Researcher: The target is an HTH arsR-type domain-containing protein: MSAIDTAKEIARIASTATLGKDVIDLLEKKVTLLTEQVTTLETQNTDLKQKVANLGQQLAGVPPKGELHPDAVRLLKLLFEHDEGLTVSETARALGISKGIAQYHYDVLLDAEMVGLRLITLMGDKLTLLLKPTGRAYLVEHGHI

The starting binder is an antibody Fv: VH: QVQLVQSGAEVKKPGSSVKVSCKASGGTSRVYFISWVRQAPGQGLEWMGWILTSYGQTNYAQKFQGRVIITADESSNTAYMELNSLKSEDTAVYYCAKMQGRYDSPDSDHVTVTLDIWGQGTMVTVSS VL: DIVLTQTPLSLPVSLGDQASISCRSSQSLLDSNGNNKLHWYLQKPGQSPKLLIYKASNRESGVPDRFSGSGSGTDFTLKISRVEAEDLGVYFCSQFDSGGQFTFGAGTKLELK

Where is the site?

Modeller: It centres on the target's Gly116 to Leu119 strand and nearby Lys126 and Leu127, with surrounding loops and helices contributing residues such as Thr87, Lys99 and Lys132. Every structure and binding outcome here is a computational prediction, with no assay behind it. Numbering runs sequentially along each chain, without an antibody scheme.

Researcher: Does heavy Y103W, in CDR-H3, impair binding?

Modeller: No, predicted binding stays about level. Neither the starting design nor the tryptophan variant can be placed reliably on the target, so there are no contacts to compare. The start remains the incumbent.

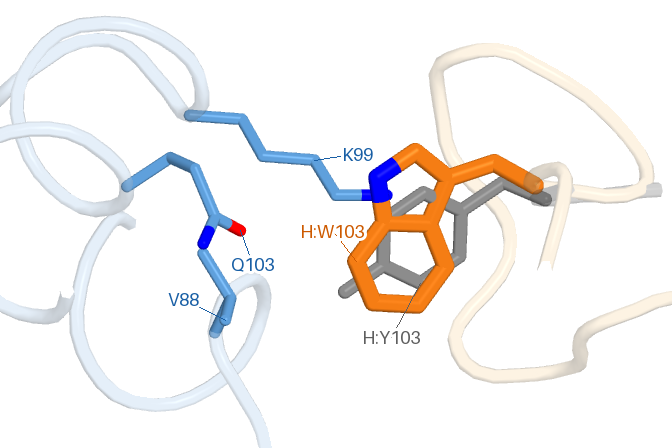
Heavy Y103W, with the old side chain gray, the new one orange, and target Val88, Lys99 and Gln103 blue. In every panel, a dashed line is a polar contact in that particular model; a bond that most other predictions lack is treated as absent in the text.

Researcher: Suppose heavy V111F goes into the same loop. What happens?

Modeller: Binding is predicted to weaken, so valine stays. The pose is still uncertain, leaving the cost of the aromatic ring unexplained.

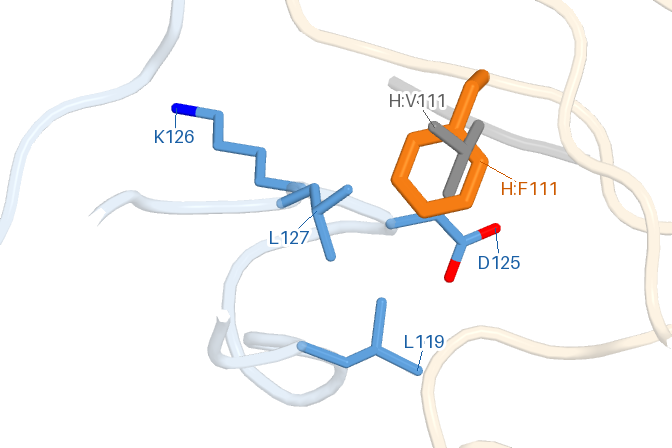
Heavy V111F with target Leu119, Asp125, Lys126 and Leu127.

Researcher: After heavy G101I, also in CDR-H3, does the antibody bind more or less avidly?

Modeller: More avidly, by prediction, and this becomes the incumbent. A credible pose emerges, with isoleucine resting against target Leu127. Glycine offers no side chain, so the swap may both add hydrophobic contact and restrain the loop.

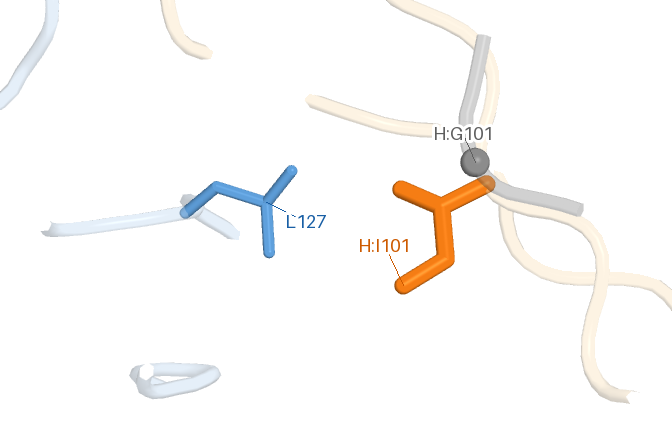
Heavy G101I with target Leu127.

Researcher: Say what heavy S108W does to the interaction.

Modeller: It loosens the modelled interaction and is dropped. This CDR-H3 serine hydrogen-bonds through its backbone to target Lys99; tryptophan instead lies against target Val88 and Lys99. Heavy Tyr32 and Tyr103 gain contacts, but heavy Glu74 loses its salt bridge to target Lys132, and heavy Asp109 loses contacts with target Thr87 and Ser89. The bulk may displace more useful interactions than it creates.

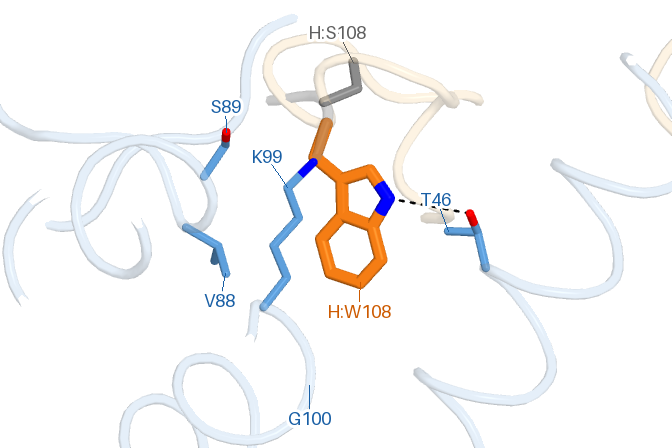
Heavy S108W with target Val88, Ser89, Lys99 and Gly100.

Researcher: Could you help me understand how light S98Q affects recognition?

Modeller: Predicted recognition is essentially the same, and the incumbent stands. In CDR-L3, serine only grazes the target loop from Thr121 to Asp125, and the longer glutamine merely brushes Thr121.

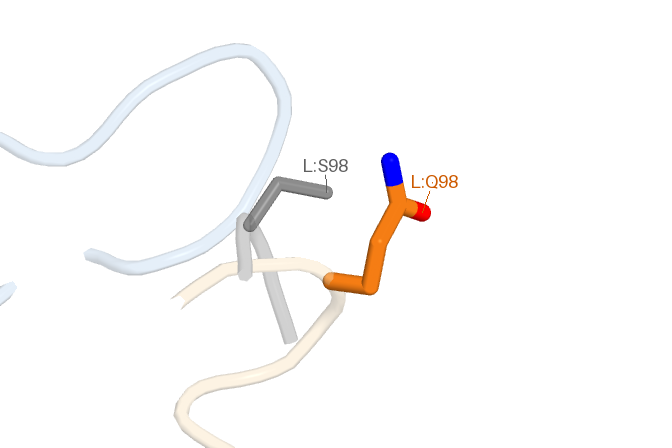
Light S98Q, with no target residue close enough to draw.

Researcher: With heavy Ile101 now present, does heavy Y103W help or hurt?

Modeller: It hurts predicted binding badly, so tyrosine stays. Tyrosine skims target Val88, Lys99, Gln103 and Leu127, whereas tryptophan leaves no dependable pose. Perhaps the larger ring cannot fit this arrangement, while the earlier trial had no settled pose to disrupt.

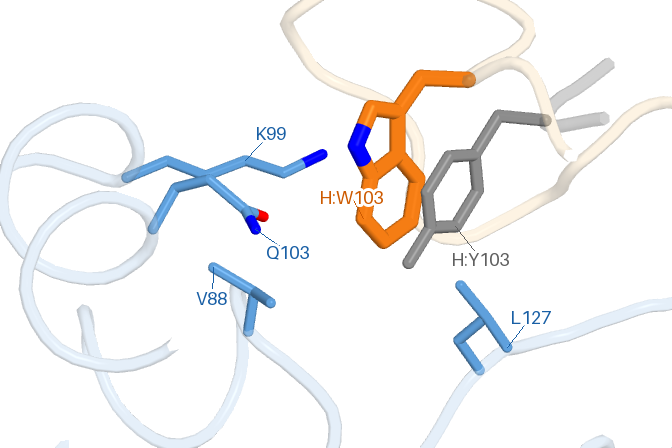
Heavy Y103W with target Val88, Lys99, Gln103 and Leu127.

Researcher: Does heavy L52A, in CDR-H2, impair binding?

Modeller: No, it improves predicted binding and is carried forward. Leucine presses against target Leu117, which alanine hardly reaches. However, heavy Phe33 now meets target Leu117 and Arg118, and heavy Ser54 meets target Gly116. Trimming this side chain seems to let its neighbours approach the strand.

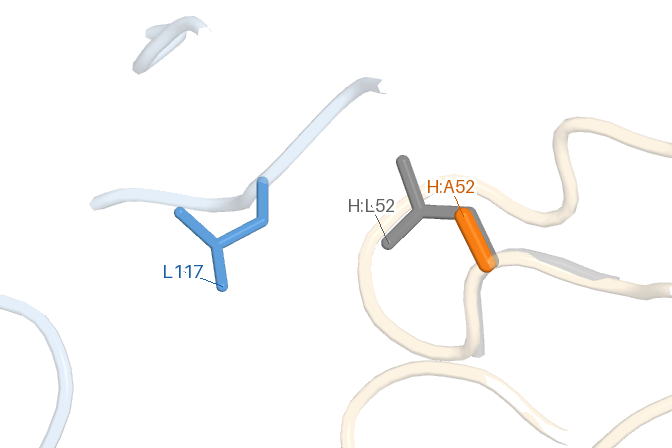
Heavy L52A with target Leu117.

Researcher: Suppose heavy D109L is introduced in CDR-H3. What follows?

Modeller: Weaker binding is expected, so aspartate stays. It hydrogen-bonds to target Thr87 and Ser89, touches Lys126 and forms a salt bridge with Lys99. Leucine retains only packing against Thr87. Heavy Tyr103 gains contact with target Lys99, apparently too little to replace that polar network.

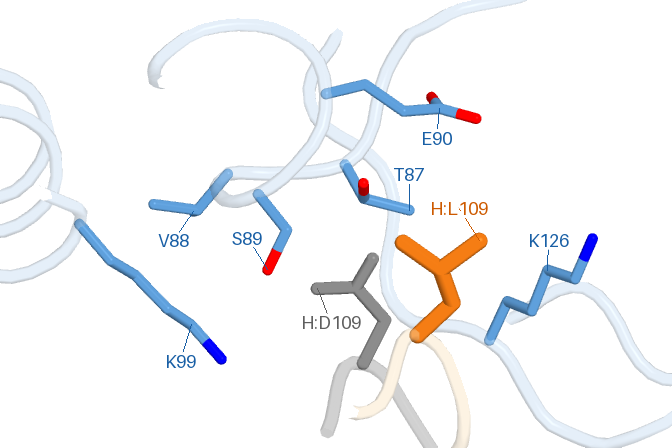
Heavy D109L with target Thr87, Ser89, Lys99 and Lys126.

Researcher: After heavy P106L, is binding more or less avid?

Modeller: Apparently neither, in the prediction, and proline is retained. Both residues hydrogen-bond to target Lys99 through the CDR-H3 backbone, which may be why the side chain matters little.

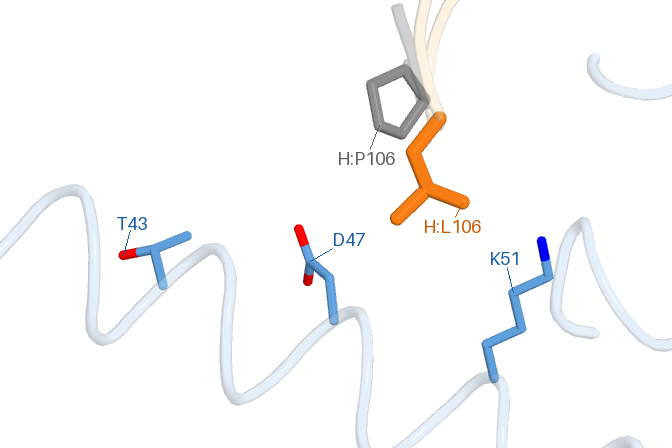
Heavy P106L with target Thr43, Asp47 and Lys51.

Researcher: Say what heavy Y32W does in CDR-H1.

Modeller: Nothing notable; the computed interaction holds, as does the incumbent. Either aromatic ring covers target Leu110 and Leu117. The larger one finds no new partner, and heavy Ser54 loses touch with target Gly116.

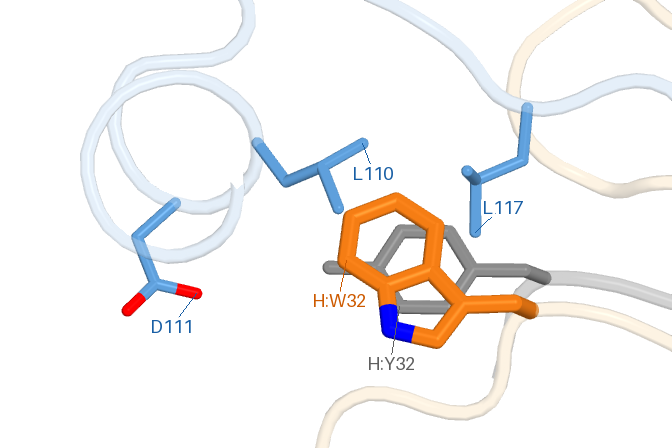
Heavy Y32W with target Leu110, Asp111 and Leu117.

Researcher: I wonder how heavy Y55T, in CDR-H2, affects recognition.

Modeller: Predicted recognition improves, giving a new incumbent. Tyrosine lies against target Leu130 and Lys132 and hydrogen-bonds to the Leu131 backbone. Threonine instead sits along target Gly116, Leu117 and Arg118, hydrogen-bonding to the Leu117 backbone. Heavy Ser54 gains a backbone hydrogen bond to target Lys132, though heavy Ile101 leaves target Leu127. A short side chain with a hydroxyl probably suits the strand's accessible backbone.

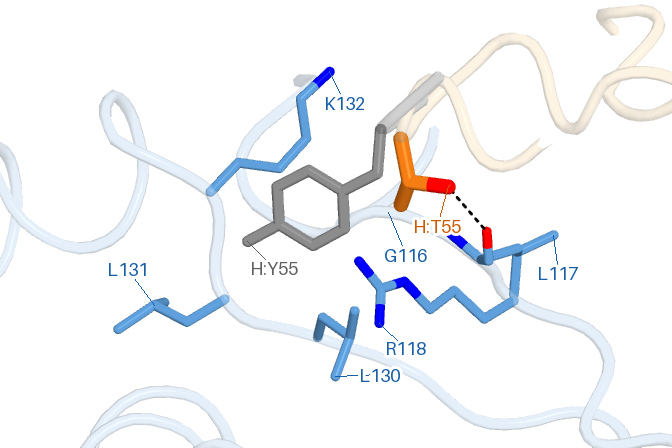
Heavy Y55T with target Gly116 to Arg118 and Leu130 to Lys132.

Researcher: Does light S98F help or hurt?

Modeller: Neither, as modelled, so serine stays. Its faint contact with the target loop narrows to Thr121, just as with glutamine. The position looks peripheral.

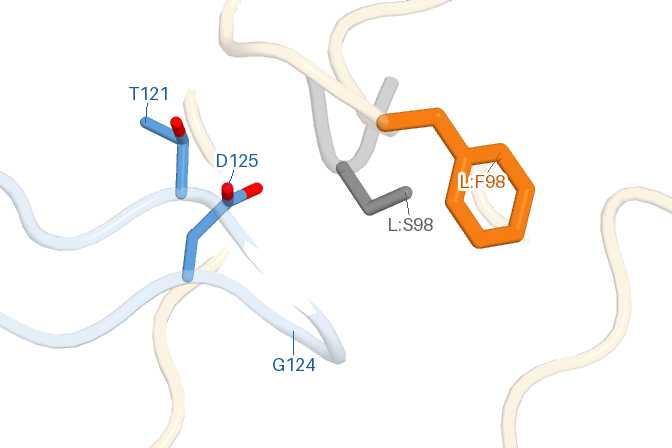
Light S98F with target Thr121, Gly124 and Asp125.

Researcher: Does light G100N, in CDR-L3, impair binding?

Modeller: Yes, predicted binding is impaired, and the swap is discarded. Glycine scarcely reaches target Thr121. Asparagine settles against target Gly124, while heavy His110 loses that same partner. The loops may be competing for space, and heavy Ile101 regaining target Leu127 does not appear to compensate.

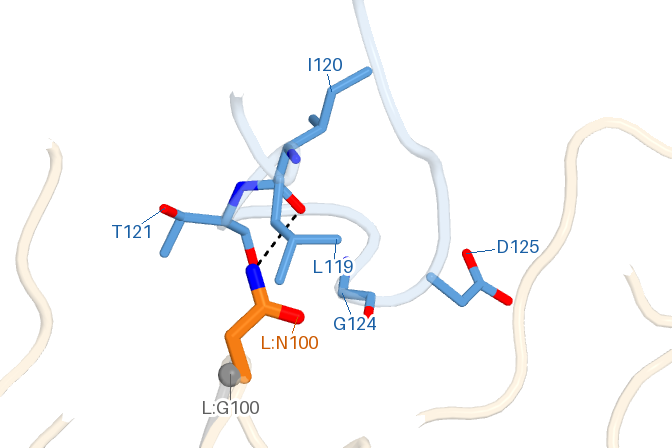
Light G100N with target Leu119, Thr121, Gly124 and Asp125.

Researcher: Suppose heavy V113K goes into CDR-H3. What happens to binding?

Modeller: Little change is predicted, so the incumbent stands. Valine only brushes target Leu119, while lysine forms a salt bridge with target Asp125. Meanwhile, light Phe96 loses contact with that aspartate, and heavy Phe33 with target Arg118. The gain and losses plausibly cancel.

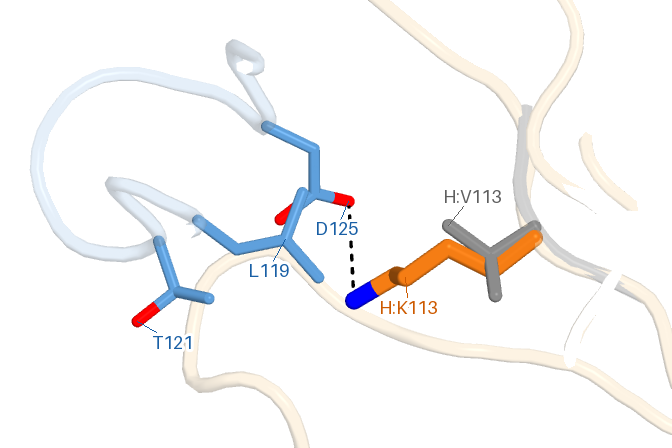
Heavy V113K with target Leu119, Thr121 and Asp125.

Researcher: After heavy I101L, does it bind more or less avidly?

Modeller: Neither; computed binding looks about the same, and isoleucine stays. Isoleucine contacts target Leu119 in the incumbent, whereas leucine reaches target Leu127, and heavy Phe33 loses target Arg118. Either aliphatic side chain seems to serve this hydrophobic patch.

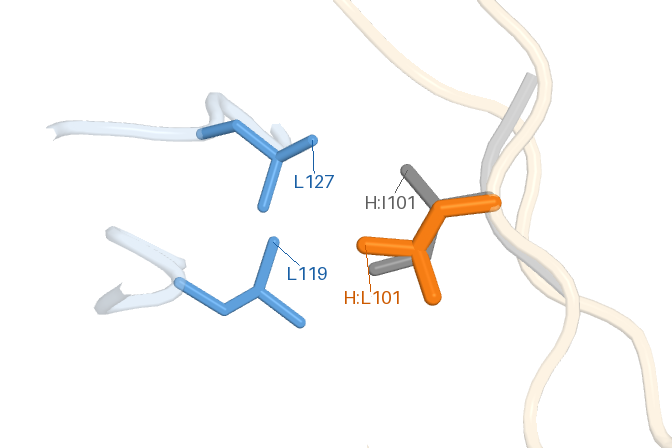
Heavy I101L with target Leu119 and Leu127.

Researcher: Say what heavy A52S does to the interaction.

Modeller: The predicted interaction holds about level, and alanine stays. Serine turns a glancing contact with target Leu117 into a hydrogen bond to its backbone, without clear benefit. Since alanine outperforms leucine and matches serine, small size seems to be what counts.

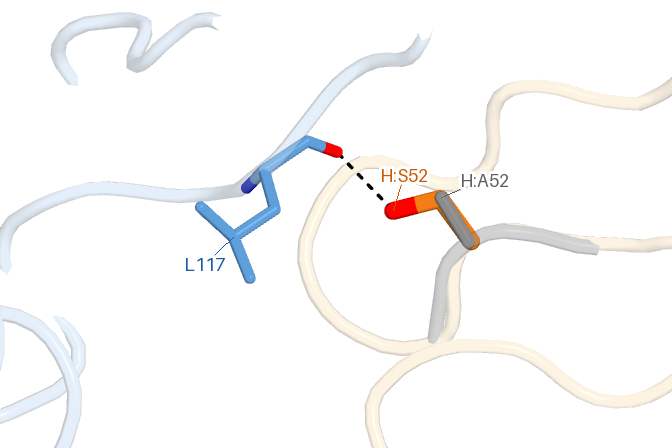
Heavy A52S with target Leu117.

Researcher: Which design comes out best overall?

Modeller: The one carrying heavy G101I, L52A and Y55T. It has a confidently modelled interface and is predicted to bind far better than the start: VH: QVQLVQSGAEVKKPGSSVKVSCKASGGTSRVYFISWVRQAPGQGLEWMGWIATSTGQTNYAQKFQGRVIITADESSNTAYMELNSLKSEDTAVYYCAKMQIRYDSPDSDHVTVTLDIWGQGTMVTVSS VL: DIVLTQTPLSLPVSLGDQASISCRSSQSLLDSNGNNKLHWYLQKPGQSPKLLIYKASNRESGVPDRFSGSGSGTDFTLKISRVEAEDLGVYFCSQFDSGGQFTFGAGTKLELK

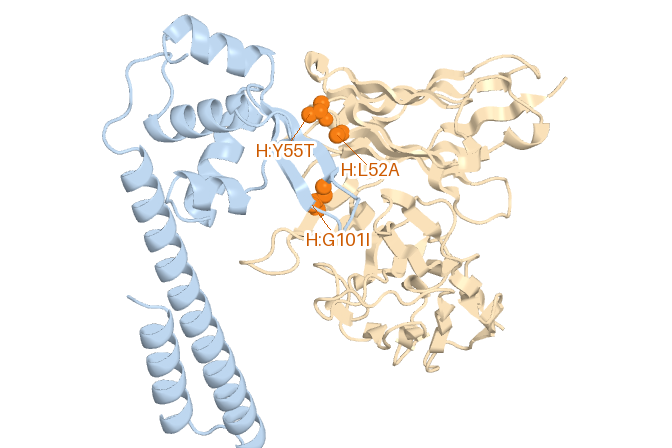
The final complex, with the target pale blue, the binder pale orange, and the side chains from heavy G101I, L52A and Y55T as orange spheres.

Researcher: What does this target want from a binder?

Modeller: The predictions favor hydrophobic cover for target Leu117, Leu119 and Leu127, supplied by aromatic heavy Tyr32, Phe33 and Trp50, light Phe96, and isoleucine or leucine at heavy 101. Beside the strand, they favor alanine or serine at heavy 52 and threonine at heavy 55, with heavy Ser54, Thr55 and Gln57 hydrogen-bonding to the target backbone.

Polar contacts surround that core. Heavy Asp109 hydrogen-bonds to target Thr87 and Ser89, and the CDR-H3 backbone engages target Lys99 and Asp125. Heavy Arg30 and Glu74 form salt bridges with target Glu113 and Lys132, respectively, though no swap tests them directly.

The predictions argue against tryptophan at heavy 103 or 108, leucine at heavy 109 and asparagine at light 100. Phenylalanine at heavy 111 is also disfavored, though only tried without a settled pose. They favor side chains that leave room for their neighbours, since an added contact can cost others nearby.